Designing a minibinder against a bacterial response regulator

A tryptophan stands on a loop at this target's binding site, near a stretch of helices bearing both greasy and charged side chains. The target is a response regulator from unclassified Betaproteobacteria, possibly just one domain of it, and the binder is a helical protein of 94 residues. All structures and binding outcomes here are computational estimates, and none has been measured.

Target sequence: MQDERSPLHAASEGAARRAVKGKLRVLIADDDRDMVATLAAILNDEGHTVREVYRGTEVLRLIEQFDPDVALVDIGMPGMSGYDVAREVRETHDKRPMLIAITGWKKPSDRILARLVGFDHHLPKPFEARDLLNLLDPVAASGASSGTR

Starting binder: MITKEELEEKKKEYNEIRKEKFKEMLKLTDDEELKKDLEEFYNDPDEYDKVAEKVLEIDDKDENDISKKLLETLFIEVMIEYKKIEIEEKYLKQ

Predicted structure:
């Protein structure tokens, strides 16, 4: 049973720590450097810690080094696709990080493949920063009790 | 960005990988109707949601059927190799 979500208990247990609102470790993997910089600035303003990678071949290493709560992965990165990345991550990490696929591809087969390889969510480009934050806010709230930050 | 020669080399590599995995998929089933559907899928992966549905149905309920799980895995790998070609084509305009 969760902590009952009682207002007083949540506040006293370090709800400020858990609700250090979206204090998540977020990995962004996309070769579009301007988009990455913009997303990182927004996420930092929300209190998240961000690491950026620009090549798919670096993602698994950064997951191991940075231990992210959430990884945003561009499926269309050259060389090692985001599909390959997700499969490798899920072979060694079952639920964490939460994997969000970002791409301009919108075919039903693309969404199905993303789900099958282990992505938890799919955000088609272009997306608003609010769409991303809406995905992250529930994770930040629930992840405080598993708190390894 | 890649050159046209580099794209053709990558396409050859990915198609050889897809072909090998496709052959393994065919060995995992005796169902001739499924084999026919898999051949159609191999030739046109974007248009064959019905094969995806059949493969997904195999995995939902029977966790002790290793051949069914391997079939799903090989299906995913064929799709991934196919999508890699599409990804590389995006970077040809260099």
């Amino acid at each position: 049973m969760q902590d009952e979500r009682s207002p007083l208990h949540a506040a006293s247990e370090g709800a400020a720590r858990r609700a250090v609102k979206g204090k998540l470790r977020v990995l962004i993997a996309d070769d579009d450097r301007d988009m990455v910089a913009t997303l990182a600035a927004i996420l930092n303003d929300e209190g998240h810690t961000v690491r950026e990678v620009y090549r798919g071949t670096e993602v698994l290493r950064l997951i191991e080094q940075f231990d992210p709560d959430v990884a945003l992965v561009d499926i269309g990165m050259p060389g090692m696709s985001g599909y390959d990345v997700a499969r490798e991550v899920r072979e060694t990490h079952d639920k964490r990080p939460m994997l969000i696929a970002i791409t301009g591809w919108k075919k039903p087969s693309d969404r199905i493949l993303a789900r099958l390889v282990g992505f938890d969510h799919h955000l088609p480009k272009p997306f608003e920063a609010r769409d991303l934050l809406n995905l992250l806010d529930p994770v930040a709230a629930s992840g405080a009790s598993s708190g390894t930050r | 960005m890649i050159t046209k020669e580099e794209l053709e080399e990558k396409k050859k590599e990915y198609n050889e990988i897809r072909k090998e995995k496709f052959k393994e998929m065919l060995k995992l089933t005796d169902d001739e109707e499924l084999k026919k559907d898999l051949e159609e899928f191999y030739n046109d992966p974007d248009e064959y949601d019905k094969v995806a549905e059949k493969v997904l149905e195999i995995d939902d309920k029977d966790e002790n059927d290793i051949s069914k799980k391997l079939l799903e895995t090989l299906f995913i790998e064929v799709m991934i190799e196919y999508k890699k070609i599409e990804i590389e084509e995006k970077y040809l305009k260099q």

In the starting model, the binder's fourth helix supplies most of the interface, running from target L116 and L113, past Y83, to the tryptophan, W105. Edits always refer to the binder. Each mutant is made from, and compared with, the best design so far, called the incumbent.

Q: Compared with the incumbent, does the K10L mutant have improved predicted binding?

A: No, predicted binding is on a par. Position 10, in the binder's first helix, stays clear of the target as either lysine or leucine, so the new greasy side chain has no partner there. A few contacts appear along the third helix without changing the outcome. The incumbent stays.

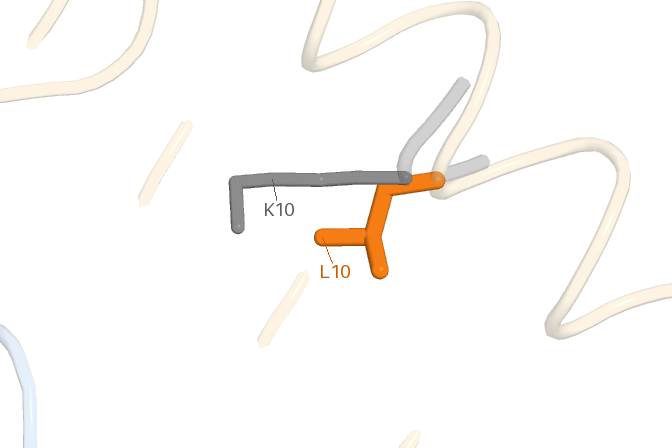
K10L, with the old side chain in gray and the new in orange; target residues, blue in these close-ups, are too distant to be drawn. Each close-up shows one of several predicted models, with close polar atoms joined by dashes; a bond that most other predictions lack is treated as absent in the text.

Q: How do I76Q and I80W together change predicted affinity?

A: They probably lower it sharply. In the incumbent's fourth helix, I76 rests against target L116, and I80 fits among target Y83, R87 and L113. The mutant cannot be placed reliably on the target. Glutamine may be too polar for the leucine surface, or tryptophan too large for its space. Both edits are dropped.

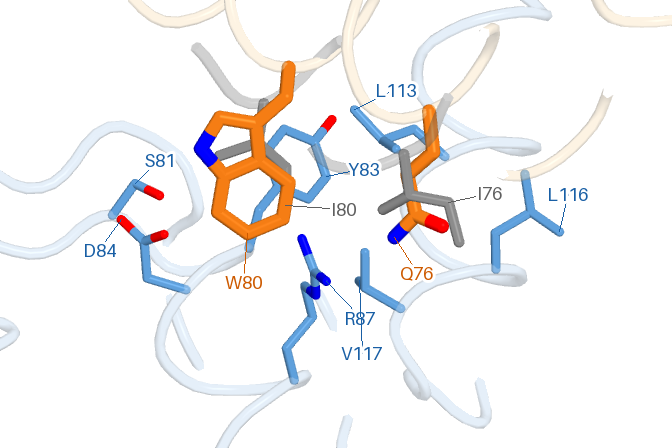
I76Q and I80W near target Y83, R87, L113 and L116.

Q: Does the pair D60E and I80T improve, impair or maintain predicted binding?

A: It likely improves it. In the third helix, D60 has no lasting partner, whereas the longer E60 reaches a salt bridge with target R115. T80 keeps the isoleucine's contact with target Y83, loses that with L113, and hydrogen bonds to R87. Binder D46 and E77 give up salt bridges, while D49 gains a hydrogen bond to target S109. Either edit could be responsible, and both enter the incumbent.

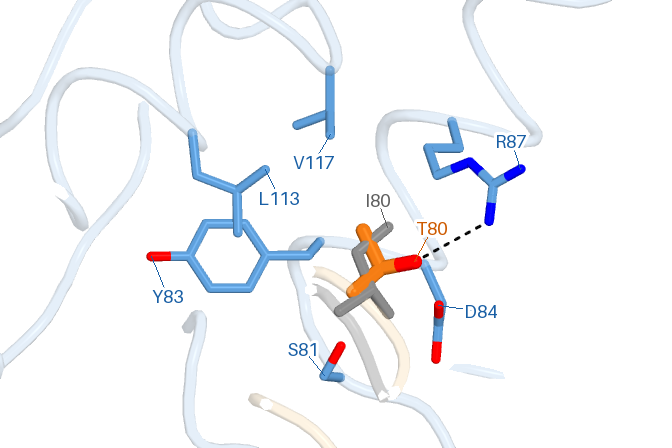
I80T beside target Y83, R87 and L113.

Q: Is the mutant with Y48Q and Y91W predicted to be a stronger binder?

A: No, it is predicted to be far weaker, and has no dependable docked position. Y48, in the third helix, ordinarily leans on target S109. Y91, late in the fourth, covers target P78 and hydrogen bonds to D31. Losing the first ring or enlarging the second could be the cause, and neither edit is kept.

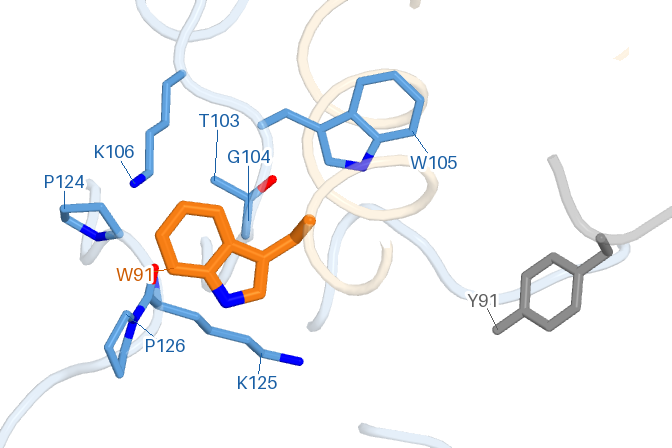
Y91W, laid onto the incumbent's pose, near target G104, W105 and K106.

Q: Does E40D improve modelled binding over the incumbent?

A: No, modelled binding is about level. The edit shortens an acidic side chain in the second helix, and neither version engages the target. E40 stays.

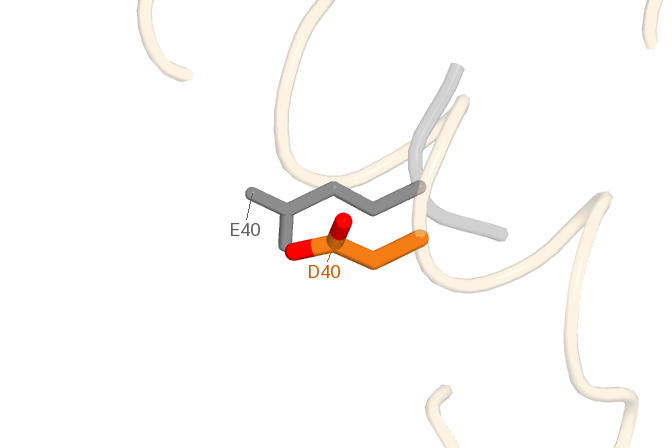
E40D, with no target residue near enough to be drawn.

Q: How does E88H change predicted affinity?

A: It probably lowers it. E88, in the fourth helix, only grazes target G79, and histidine loses even that. Meanwhile, binder K83 replaces E86 against target W105. These small shifts do not clearly explain the decline. The edit is discarded.

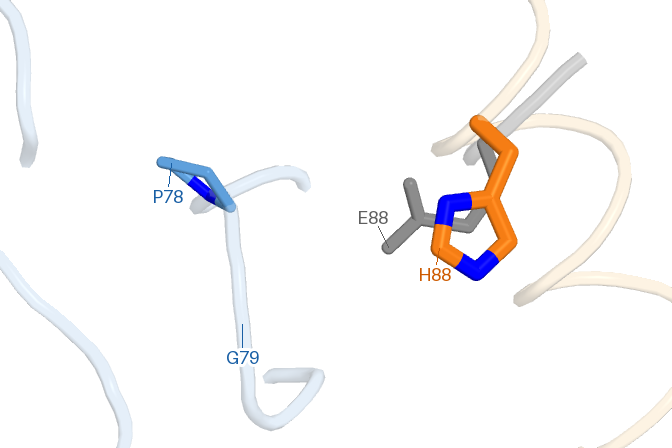
E88H near target P78 and G79.

Q: Is A52V expected to improve, impair or maintain binding?

A: It likely impairs it severely. A52, in the third helix, sits against target I112, and with valine there the model finds no trustworthy complex. Since this is the only edit, the inference is fairly direct: the gap probably admits a methyl group but not a branched side chain, which also suits a helix less well. Alanine stays.

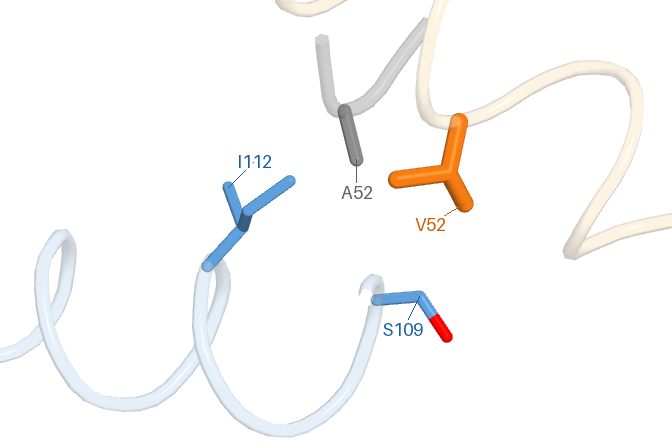
A52V facing target S109 and I112.

Q: Do E72Y and K84D make a stronger binder in the prediction?

A: No, they make a weaker one in the prediction. Both lie in the fourth helix. Y72 settles against target L116, which the glutamate only brushes. The binder's new aspartate hydrogen bonds to target S81, but puts negative charge beside target D84, where lysine offers a complementary one. Binder T80 also loses target Y83. Repulsion is a plausible cause, though not isolated, and both edits are dropped.

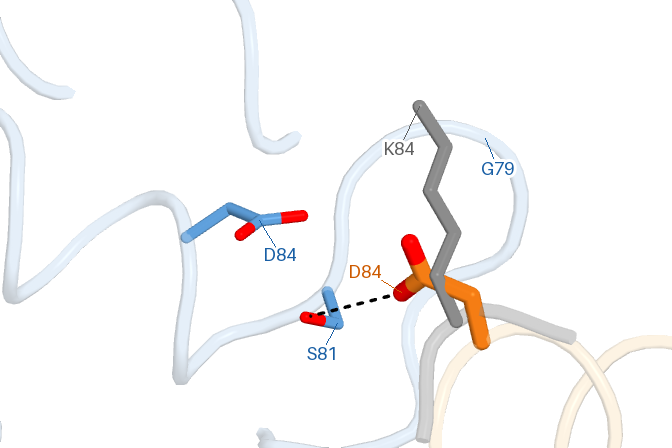
K84D near target G79, S81 and D84.

Q: Compared with the incumbent, does Y91V have improved predicted binding?

A: No, it is predicted to be on a par. Valine keeps the contact with target P78 and gives up the hydrogen bond to D31. That suggests the tyrosine's ring and hydroxyl are dispensable when a smaller side chain still meets the proline. The incumbent is unchanged.

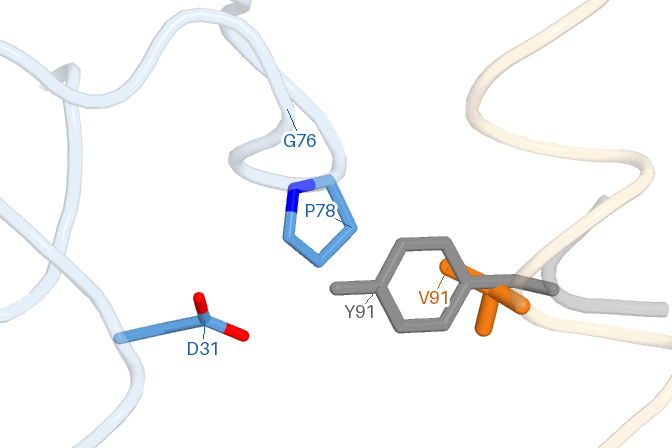
Y91V beside target D31, G76 and P78.

Q: What does T80V do to predicted affinity?

A: It probably leaves it unchanged. Valine has nearly threonine's shape and still touches target Y83, but cannot hydrogen bond to R87. That bond therefore seems to matter little, although a salt bridge gained between binder D49 and target K107 may compensate. T80 is retained.

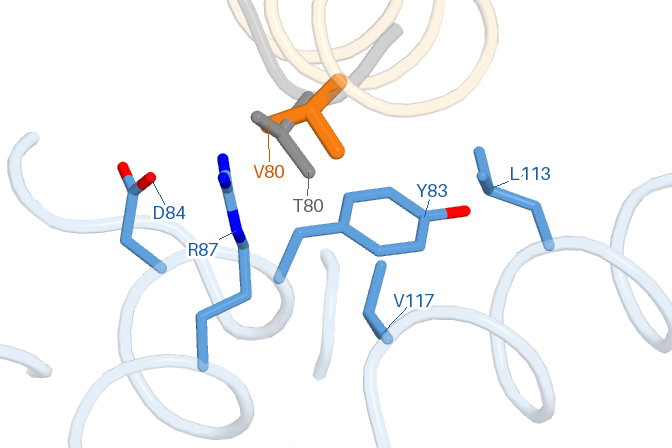
T80V among target Y83, R87 and L113.

Q: Do D49Q, A52W, K83L and I87V together improve, impair or maintain modelled binding?

A: They likely impair it greatly, leaving no credible bound arrangement. In the incumbent, D49 hydrogen bonds to target S109, and A52 meets target I112. On the fourth helix, K83 lies along target Y83 and pairs with D110, while I87 touches target G76 and W105. Since valine alone is so damaging at position 52, tryptophan there is a strong suspect, but the lost salt bridge could matter too. All are discarded.

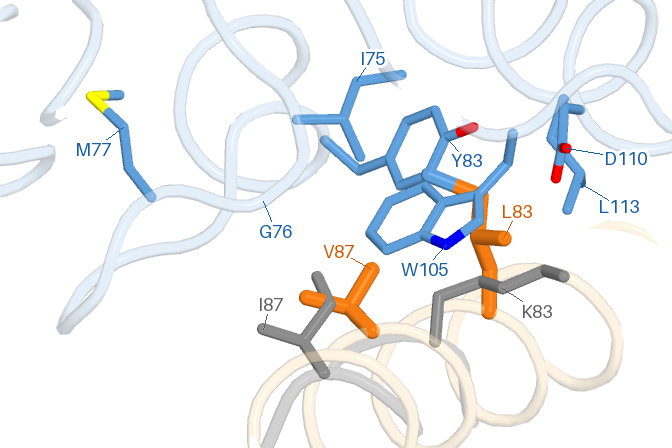
K83L and I87V near target G76, Y83, W105 and D110.

Q: Is the mutant with I76M and I87S expected to bind more strongly?

A: No, it is expected to be weaker. M76 keeps target L116 and exchanges R87 for V117. S87 hydrogen bonds to the backbone of target G76 but loses the isoleucine's nonpolar contact with W105. The salt bridge from binder E60 to target R115 also disappears. The new hydrogen bond may be poor payment for these losses, and both isoleucines stay.

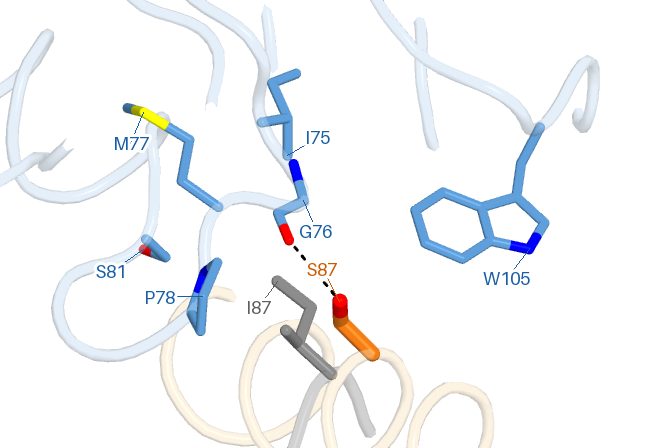
I87S near target G76, P78 and W105.

Q: Does F41A improve predicted binding over the incumbent?

A: Yes, predicted binding improves. Neither side chain at this second-helix position contacts the target, so the effect appears indirect. In the third helix, D49 gains target P108 and the backbone of S109, E53 meets target I112, and Y48 leaves target S109. Removing the ring may let that helix settle differently. F41A joins the incumbent.

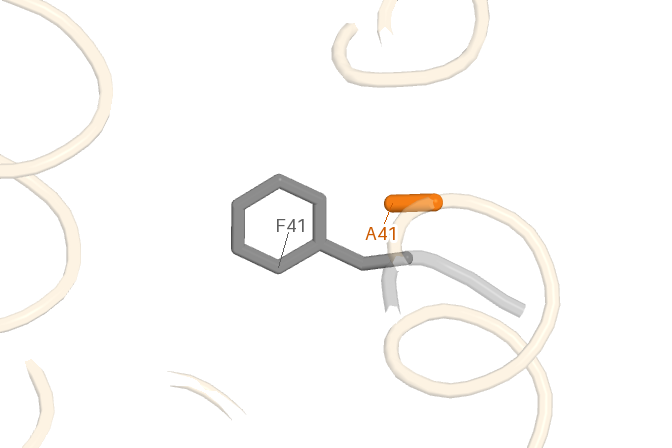
F41A, with no target residue close enough to appear.

Q: How do F75Y and Y91K change predicted affinity?

A: They probably raise it. In the fourth helix, Y75 reaches target L116, which the phenylalanine does not steadily touch. K91 still lies against target P78 and replaces the hydrogen bond to D31 with a salt bridge. Lysine suits this spot chemically, with a hydrocarbon stem for the proline and a positive tip for the acid. The credit cannot be divided, and both edits are carried forward.

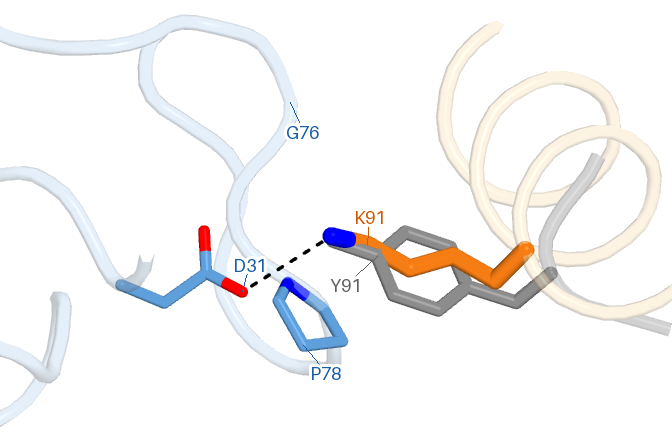
Y91K beside target D31, G76 and P78.

Q: Are D49E, E72K, K84I and E86D together expected to improve, impair or maintain binding?

A: They likely impair it. E49 preserves the hydrogen bonds to target S109 but loses P108, and K72 skims target L116 just as glutamate does. I84 touches target S81 and Y83 at the cost of the lysine's salt bridge to target D84. The shorter D86 hardly reaches target W105, and binder K90 loses that ring too. The lost charge pair and the thinner cover on the tryptophan are both plausible causes. None of the edits is kept.

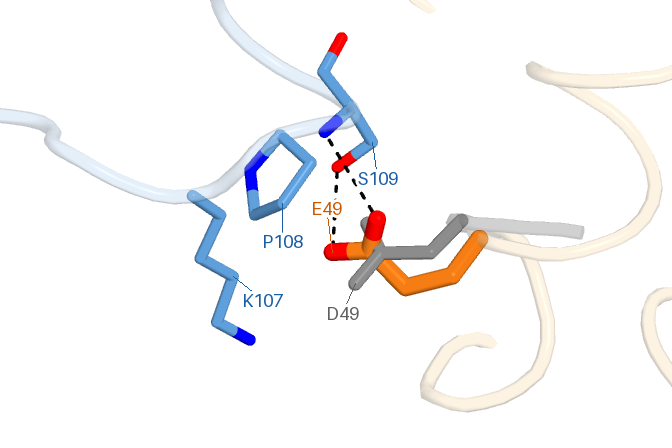
D49E near target K107, P108 and S109.

Q: Is the mutant with M1S, E24I, I66K and E72I a stronger binder in the model?

A: Yes, it is modelled as stronger. Position 1 at the chain's start, 24 in the first helix and 66 in the fourth stay away from the target before and after. I72, like the glutamate, only brushes target L116. The contacts do not explain the gain. All four edits pass into the incumbent.

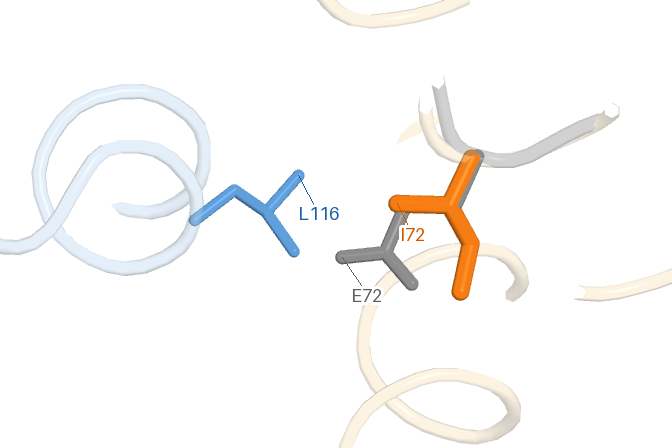
E72I near target L116.

Q: Compared with the incumbent, do L56I and D59S improve predicted binding?

A: No, predicted binding is on a par. In the third helix, I56 keeps the leucine's contacts with target I112 and R115 and adds L116, while the shorter S59 largely withdraws from that same leucine. The changes may offset each other. The incumbent stays.

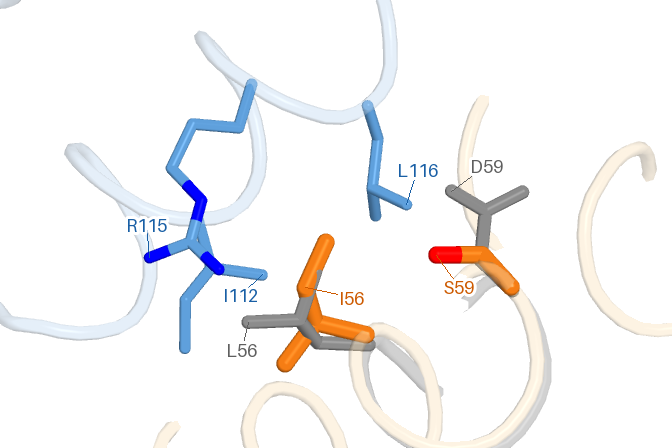
L56I and D59S beside target I112, R115 and L116.

The best design overall carries M1S, E24I, F41A, D60E, I66K, E72I, F75Y, I80T and Y91K. It is predicted to bind far better than the starting design, with a confidently modelled interface.

Final binder: SITKEELEEKKKEYNEIRKEKFKIMLKLTDDEELKKDLEEAYNDPDEYDKVAEKVLEIDEKDENDKSKKLLITLYIEVMTEYKKIEIEEKKLKQ

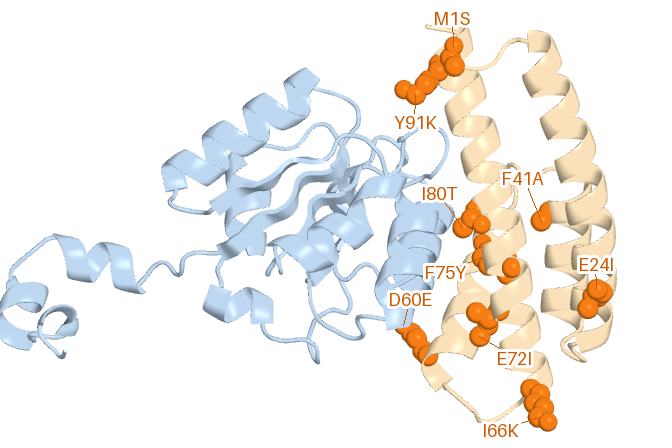
The final complex, with the target pale blue, the binder pale orange, and side chains that differ from the start as orange spheres.

The predictions favor a binder whose third and fourth helices cover target I112, L113 and L116 with nonpolar surface, here from A52, V55, L56, Y75, I76 and M79. Binder position 52 appears to need a very small side chain. Position 80, against target Y83, does equally well with threonine or valine. Binder I87 sits against target G76, while K83, E86 and K90 cover target W105.

Around this core, the favored design matches charges: binder D46 with target K107, E60 with target R115, K83 with target D110, K84 with target D84, and K91 with target D31. Binder D49 adds hydrogen bonds to target S109. The individual worth of these pairs is uncertain, since none is tested alone.

The clearest things to avoid in the predictions are added bulk at binder position 52 and, less severely, histidine at 88. Combined edits also counsel caution about tryptophan at 80 or 91, polar side chains at 76 or 87, and replacing the lysines at 83 or 84. Positions away from the target still deserve attention, as the predicted gain from F41A shows.